User: The target is the prevent-host-death protein from Barnesiella.

Target sequence: MMKIYQTRLGNLSTSVDVNGVPRRVQFLASDGVNGVFSTADEQLQRAMENSRGYGRRFKLSDIAQPASEEKIYTLVPEVRSWQDARDYLRKEPYGLSDEEVSSPALIEQAAERLNLIFSQLKKRNKR

Starting minibinder: SRPEEREAILIALVKRILAENPKFITDKDLDIAEKVAEEAVDNGIKPSRIDYLMKKFEEKKAKQ

The two are predicted to dock like this:
């Protein structure tokens, strides 16, 4: 099950010991204040909730989940152009039609719907 | 209360640290910032004294 954790400390980078092995957890705050981190890893969840930072620097979020049962983003660094993005989205498992990826705006909507991040996409020109 | 005052000072410090330098604030910087906040509450320093608080943070960080 996915859990969401929150912090009031913005972009917090903290270390959590998972069975004696330190693991880095990074909260991202789009507003500069409210950082979030999500995971479905039950060992990490248990370690975070038992850590010294729990309740002090971060806590379990009570924000309702979106209609989606899981919110895990997939990084797609091999996509570097709008054409790469169209080709990627048209292939299995996504199989989108030409109309669904006919513009940069539609490509971005499709990526958001499919939880994809085109981390290396150069957005200098609309197509 | 004292915990609420410490919290307000800590949040002001963290906002300033993130505005001036790193993409992320770390546990190490937070340990220092928490000490600065605790001492500030003990001396009646308010969050509005952010330049003073940052000076104290930087002094403690330099001594590591």
């Amino acid at each position: 099950m996915m859990k969401i954790y929150q912090t009031r400390l913005g972009n917090l980078s903290t270390s959590v010991d998972v069975n004696g092995v330190p693991r880095r957890v990074q909260f991202l705050a789009s507003d500069g204040v409210n950082g979030v981190f999500s995971t479905a890893d039950e060992q990490l969840q248990r370690a975070m909730e038992n850590s010294r930072g729990y309740g002090r620097r971060f806590k379990l979020s009570d924000i309702a989940q979106p209609a989606s049962e899981e919110k895990i983003y997939t990084l797609v660094p091999e996509v570097r152009s709008w054409q790469d993005a169209r080709d990627y989205l048209r292939k299995e498992p996504y199989g989108l039609s030409d109309e669904e990826v006919s513009s940069p705006a539609l490509i971005e909507q499709a990526a958001e719907r499919l939880n994809l991040i085109f981390s290396q996409l150069k957005k200098r020109n609309k197509r | 209360s004292r915990p609420e005052e410490r919290e307000a000072i800590l949040i002001a410090l963290v906002k300033r640290i993130l505005a001036e330098n790193p993409k992320f604030i770390t546990d190490k910087d937070l340990d220092i910032a928490e000490k600065v906040a605790e001492e500030a509450v003990d001396n009646g320093i308010k969050p509005s004294r952010i330049d003073y608080l940052m000076k104290k943070f930087e002094e403690k960080k330099a001594k590591q």

All structures and outcomes here are model predictions, untested by experiment.

Is the binder substitution L30V expected to enhance or reduce affinity?

Model: Neither: it is predicted to bind about as well as the start. Leu30, in the binder's second helix, rests against target Leu9 and Arg57, and valine keeps those contacts. A smaller aliphatic side chain seems sufficient, but with no gain, the starting sequence remains the working design.

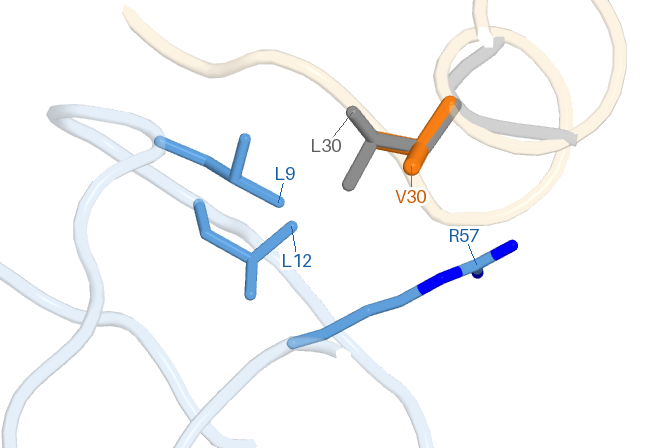
L30V by target Leu9, Leu12 and Arg57, with the old side chain gray, the new one orange and target residues blue. These views use one predicted model apiece and draw its polar contacts as dashes; the text follows the consensus of the predictions, so the two can differ.

User: Summarise the predicted binding consequence of F24G.

Model: Greatly reduced binding. From a binder loop, Phe24 lies against target Asn11, Ser13, Gln26 and Leu28, mostly strand residues. With glycine, the model finds no convincing way to dock the binder, probably because the ring's broad packing surface is gone and the loop is floppier. Phe24 stays.

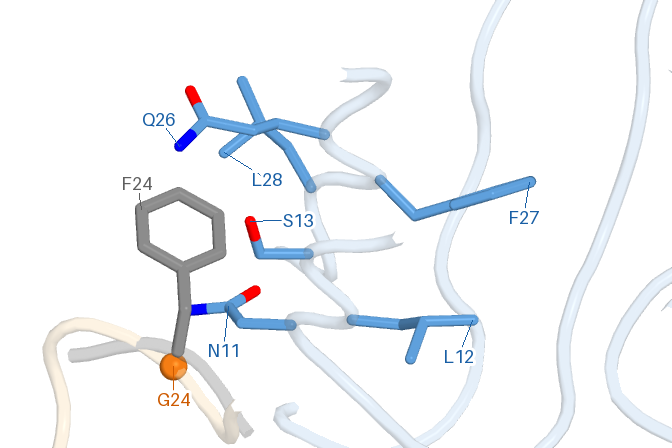
F24G placed on the earlier pose, near target Asn11, Ser13, Gln26 and Leu28.

User: If we make E34Q, do we lose affinity?

Model: Yes, predicted affinity falls steeply. Glu34, in the second helix, forms salt bridges with target Arg56 and Arg57, and the glutamine variant cannot be placed reliably. Glutamine is similar in size but neutral, which points to the negative charge as what matters. We keep Glu34.

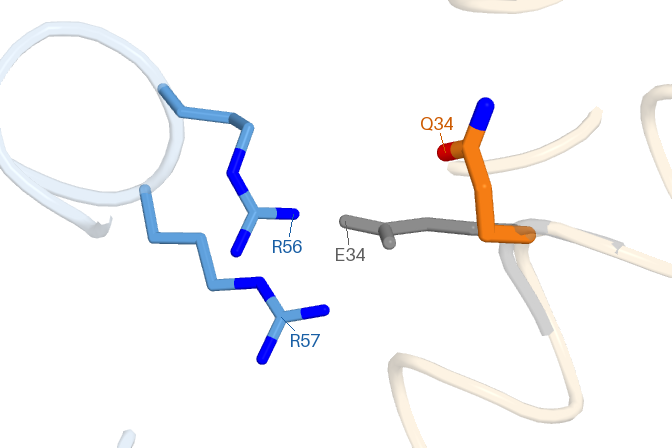
E34Q beside target Arg56 and Arg57.

User: Should D31E strengthen or weaken binding?

Model: It is expected to weaken it greatly. Asp31, a helical turn before Glu34, pairs with target Arg57, whereas glutamate leaves the binding pose uncertain. The charge is unchanged, so the extra methylene may put the carboxylate out of position. Aspartate is retained.

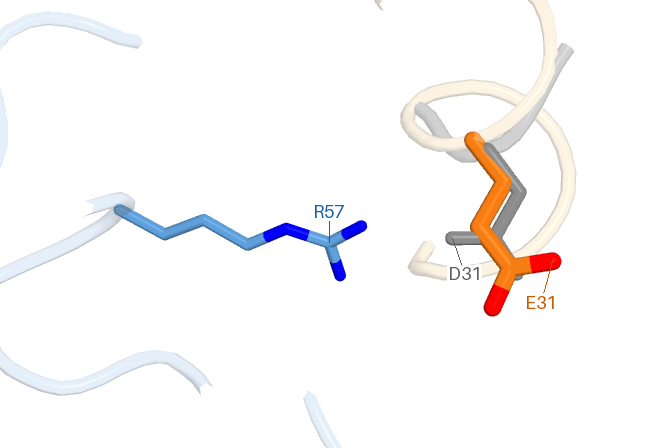
D31E beside target Arg57.

User: Sum up what E34D is predicted to do to binding.

Model: Binding is reduced, though less severely than with glutamine. Aspartate still makes the salt bridges to target Arg56 and Arg57, so the contacts alone don't explain the drop. The shorter side chain may reach them with poorer geometry. Glu34 stays.

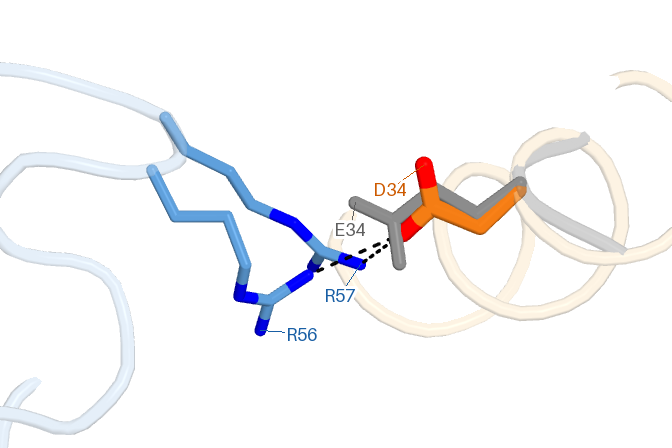
E34D by target Arg56 and Arg57, with the old binder laid onto the new pose.

User: Does K15W cost us affinity?

Model: Yes, the model predicts a large loss. Lys15, in the first helix, only grazes target Val33, yet tryptophan leaves no dependable pose. So light a contact hardly accounts for that; perhaps the rigid indole doesn't fit, or the positive charge is missed. The substitution is dropped.

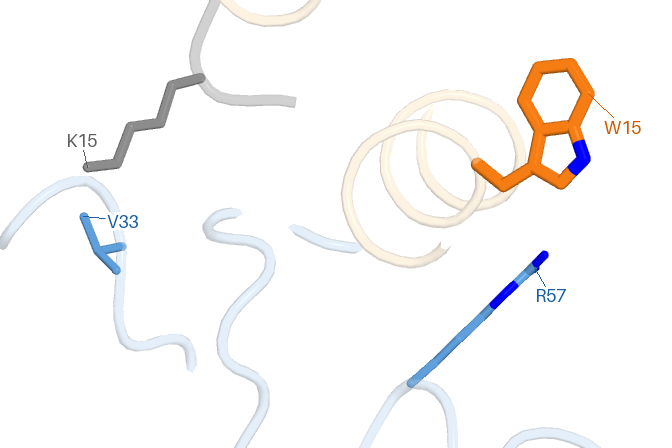
K15W placed on the earlier pose, near target Val33 and Arg57.

User: Is L30F expected to raise or lower affinity?

Model: To lower it sharply. Leucine fits against target Leu9 and Arg57, but phenylalanine gives no trustworthy complex. Since valine is tolerated, the likely explanation is a space too tight for an aromatic ring. Leu30 remains.

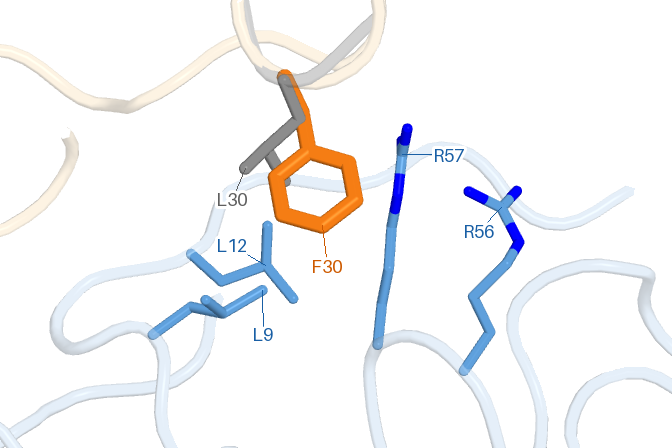
L30F placed on the earlier pose, near target Leu9, Leu12, Arg56 and Arg57.

User: How would you summarise the prediction for L30E?

Model: Much weaker binding, with no settled pose. An acid might seem a good partner for target Arg57, but the binder's Leu30 also covers target Leu9. Burying a carboxylate against that nonpolar side chain probably costs more than any pairing returns. We keep leucine.

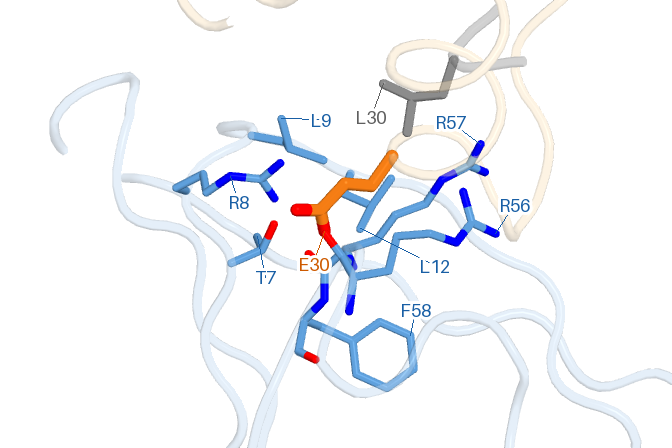
L30E placed on the earlier pose, with target residues including Leu9, Arg56 and Arg57.

User: If we make L30K instead, do we lose affinity?

Model: Yes, predicted affinity drops heavily, and the docking is again unreliable. Lysine would put a charge where leucine meets target Leu9, and could also repel target Arg57. Taken together, these variants suggest that the position needs a compact, nonpolar side chain. The working design is unchanged.

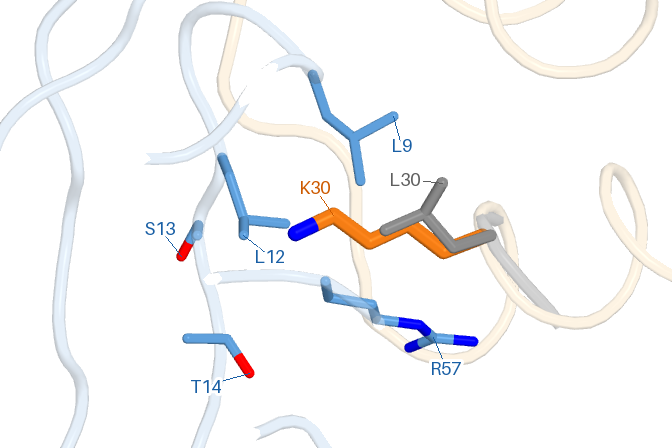
L30K placed on the earlier pose, near target Leu9, Leu12 and Arg57.

User: Is K15R expected to enhance or reduce affinity?

Model: To enhance it. Where lysine only brushes target Val33, arginine packs against it and hydrogen-bonds to the backbone of target Arg8. Binder Phe24 also gains a contact with target Leu12. Unlike tryptophan, arginine stays flexible and positive, and its longer reach plausibly brings the backbone carbonyl within range. K15R joins the working design.

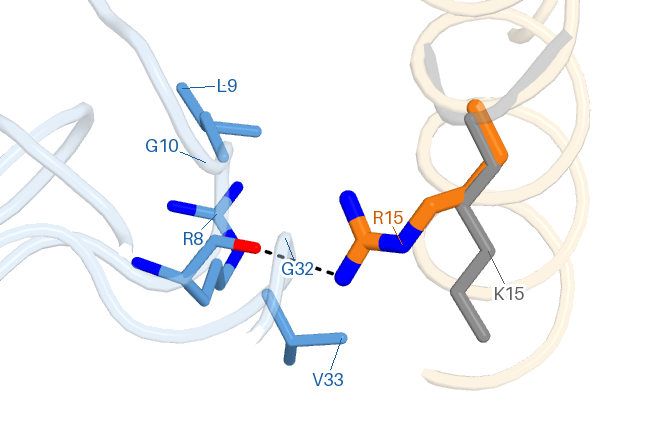
K15R among target Arg8, Leu9, Gly10, Gly32 and Val33.

User: With Arg15 in place, summarise the predicted effect of K23G.

Model: Enhanced binding. Lys23, in the loop just before Phe24, hydrogen-bonds to target Asn11 through its backbone, and glycine does the same. The contacts therefore don't explain the gain. Glycine may let the loop adopt a more comfortable conformation, or it may help to shed a positive charge near an arginine-rich site. The working design now carries K15R/K23G.

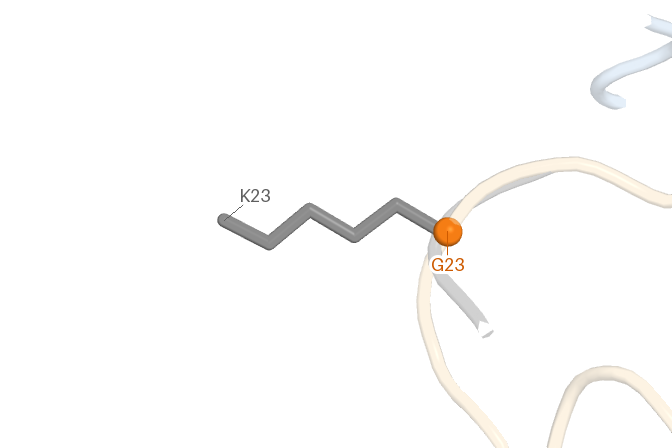
K23G, with no target residue close enough to be drawn.

User: Would F57Y lose us affinity?

Model: No, affinity is predicted to hold about level. The binder's Phe57 sits in its third helix and makes no lasting contact with the target. Neither does tyrosine, so the added hydroxyl seems to have nothing to offer the interface. It is not carried forward.

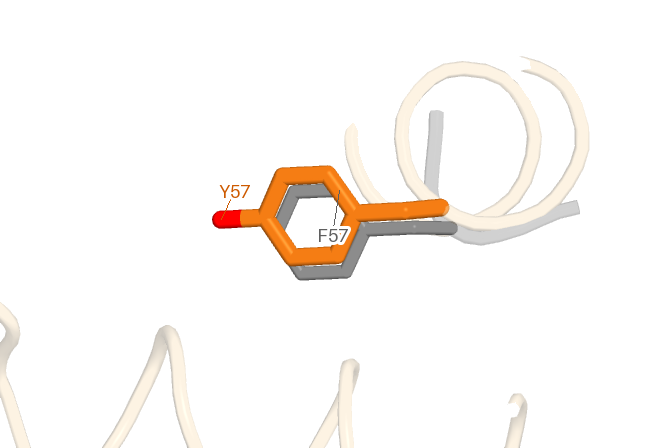
F57Y, with no target residue near enough to show.

User: Should P47A raise or lower affinity?

Model: Neither, according to the model. Pro47 lies in a binder loop, and neither it nor alanine engages the target consistently. Proline's rigidity appears dispensable for the modelled interface, but alanine brings no advantage, so the working design keeps Pro47.

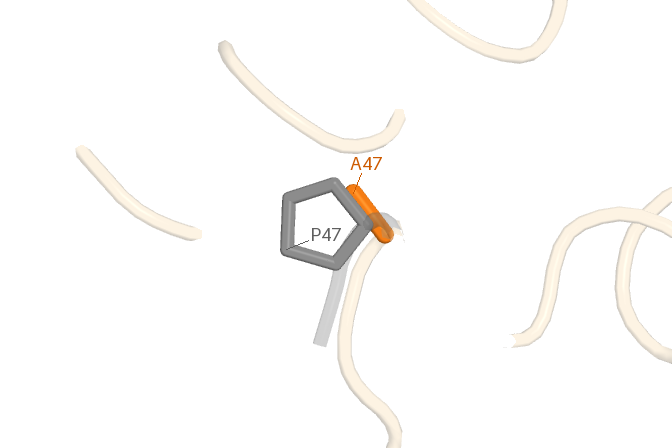
P47A, with no target residue within drawing range.

User: Summarise the expected consequence of D31Y for binding.

Model: Far weaker binding than the working design, with no credible pose. Tyrosine removes the carboxylate that pairs with target Arg57 and adds a bulky ring. Since glutamate also fares badly, the position seems to need both a negative charge and a short side chain. Asp31 stays.

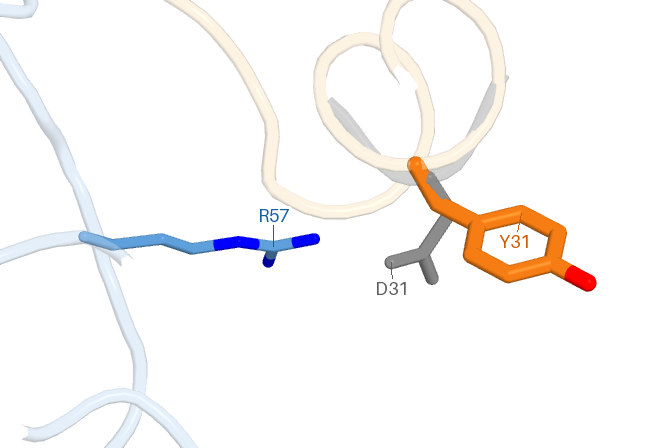
D31Y placed on the earlier pose, beside target Arg57.

User: If we make D27F, does affinity fall?

Model: Yes, a steep fall is predicted. Asp27, early in the second helix, packs against and hydrogen-bonds to target Thr14, hydrogen-bonds to the backbone of target Ser15, and forms a salt bridge with target Arg57. Phenylalanine can supply none of those polar interactions, which probably explains why the variant has no well-defined pose. It is set aside.

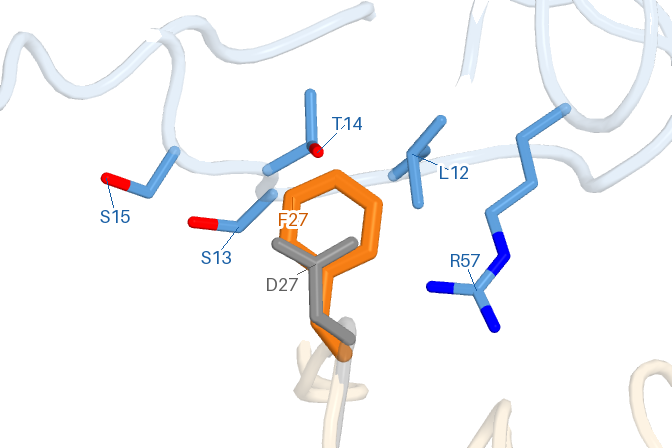
D27F placed on the earlier pose, near target Thr14, Ser15 and Arg57.

User: Is D27T expected to help or hurt affinity?

Model: It is expected to hurt it badly, again leaving the pose in doubt. Threonine is small and polar, so bulk alone cannot explain the losses at this position. Its neutral hydroxyl presumably cannot replace a carboxylate that links target Thr14, Ser15 and Arg57. We retain Asp27.

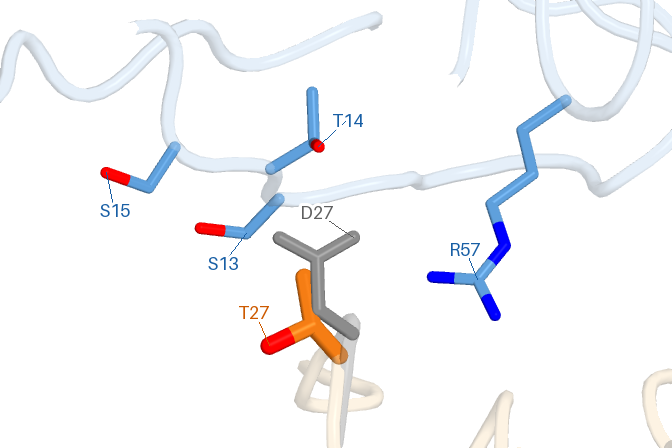
D27T placed on the earlier pose, near target Ser13, Thr14, Ser15 and Arg57.

User: Sum up the binding prediction for E34A.

Model: Greatly reduced binding. Alanine gives up the salt bridges to target Arg56 and Arg57, and the model cannot dock it with confidence. Both neutral replacements fare far worse than glutamate, while aspartate loses less, suggesting that charge matters most here and length second. Glu34 is kept.

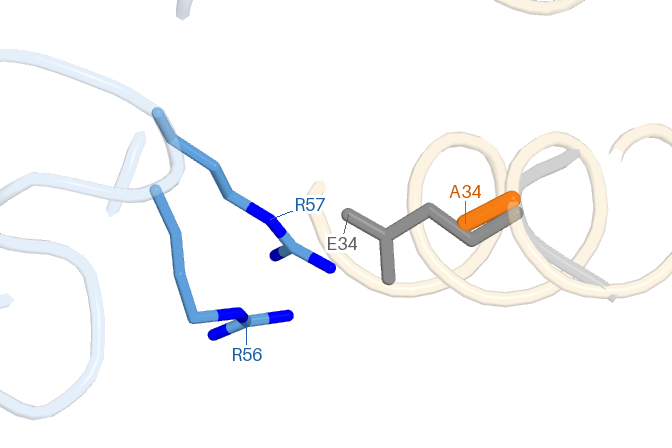
E34A placed on the earlier pose, beside target Arg56 and Arg57.

User: Which design comes out best, and what does this target want from a binder?

Model: The best is K15R/K23G, which has a confidently modelled interface and is predicted to bind far better than the start.

Final sequence: SRPEEREAILIALVRRILAENPGFITDKDLDIAEKVAEEAVDNGIKPSRIDYLMKKFEEKKAKQ

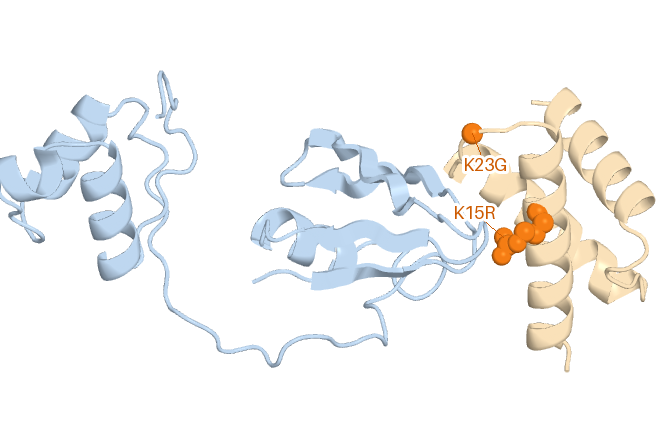
The final complex, with the target pale blue, the binder pale orange and the positions changed by K15R/K23G marked by orange spheres.

The predictions favor an acidic face on the binder's second helix. Asp27 and Asp31 meet target Arg57, Asp27 also ties into target Thr14 and Ser15, and Glu34 spans target Arg56 and Arg57. Beside them, position 30 suits leucine or valine against target Leu9.

In the binder's loop, they favor glycine over lysine at 23 and keeping the Phe24 ring across the target's strands. Ile25 pairs its backbone with target Asn11 and Ser13 and packs against target Leu12. In the first helix, arginine is preferred at 15, reaching target Val33 and the Arg8 backbone. Binder Glu7 and Ile11 also meet target Arg8, and Val14 meets target Leu9, though these positions, like Ile25, were not varied.

The substitutions tried at binder positions 47 and 57 make little predicted difference. The predictions argue against neutralising the second-helix acids, swapping aspartate and glutamate at 31 or 34, placing a ring or charge at 30, putting tryptophan at 15, or stripping the side chain from Phe24.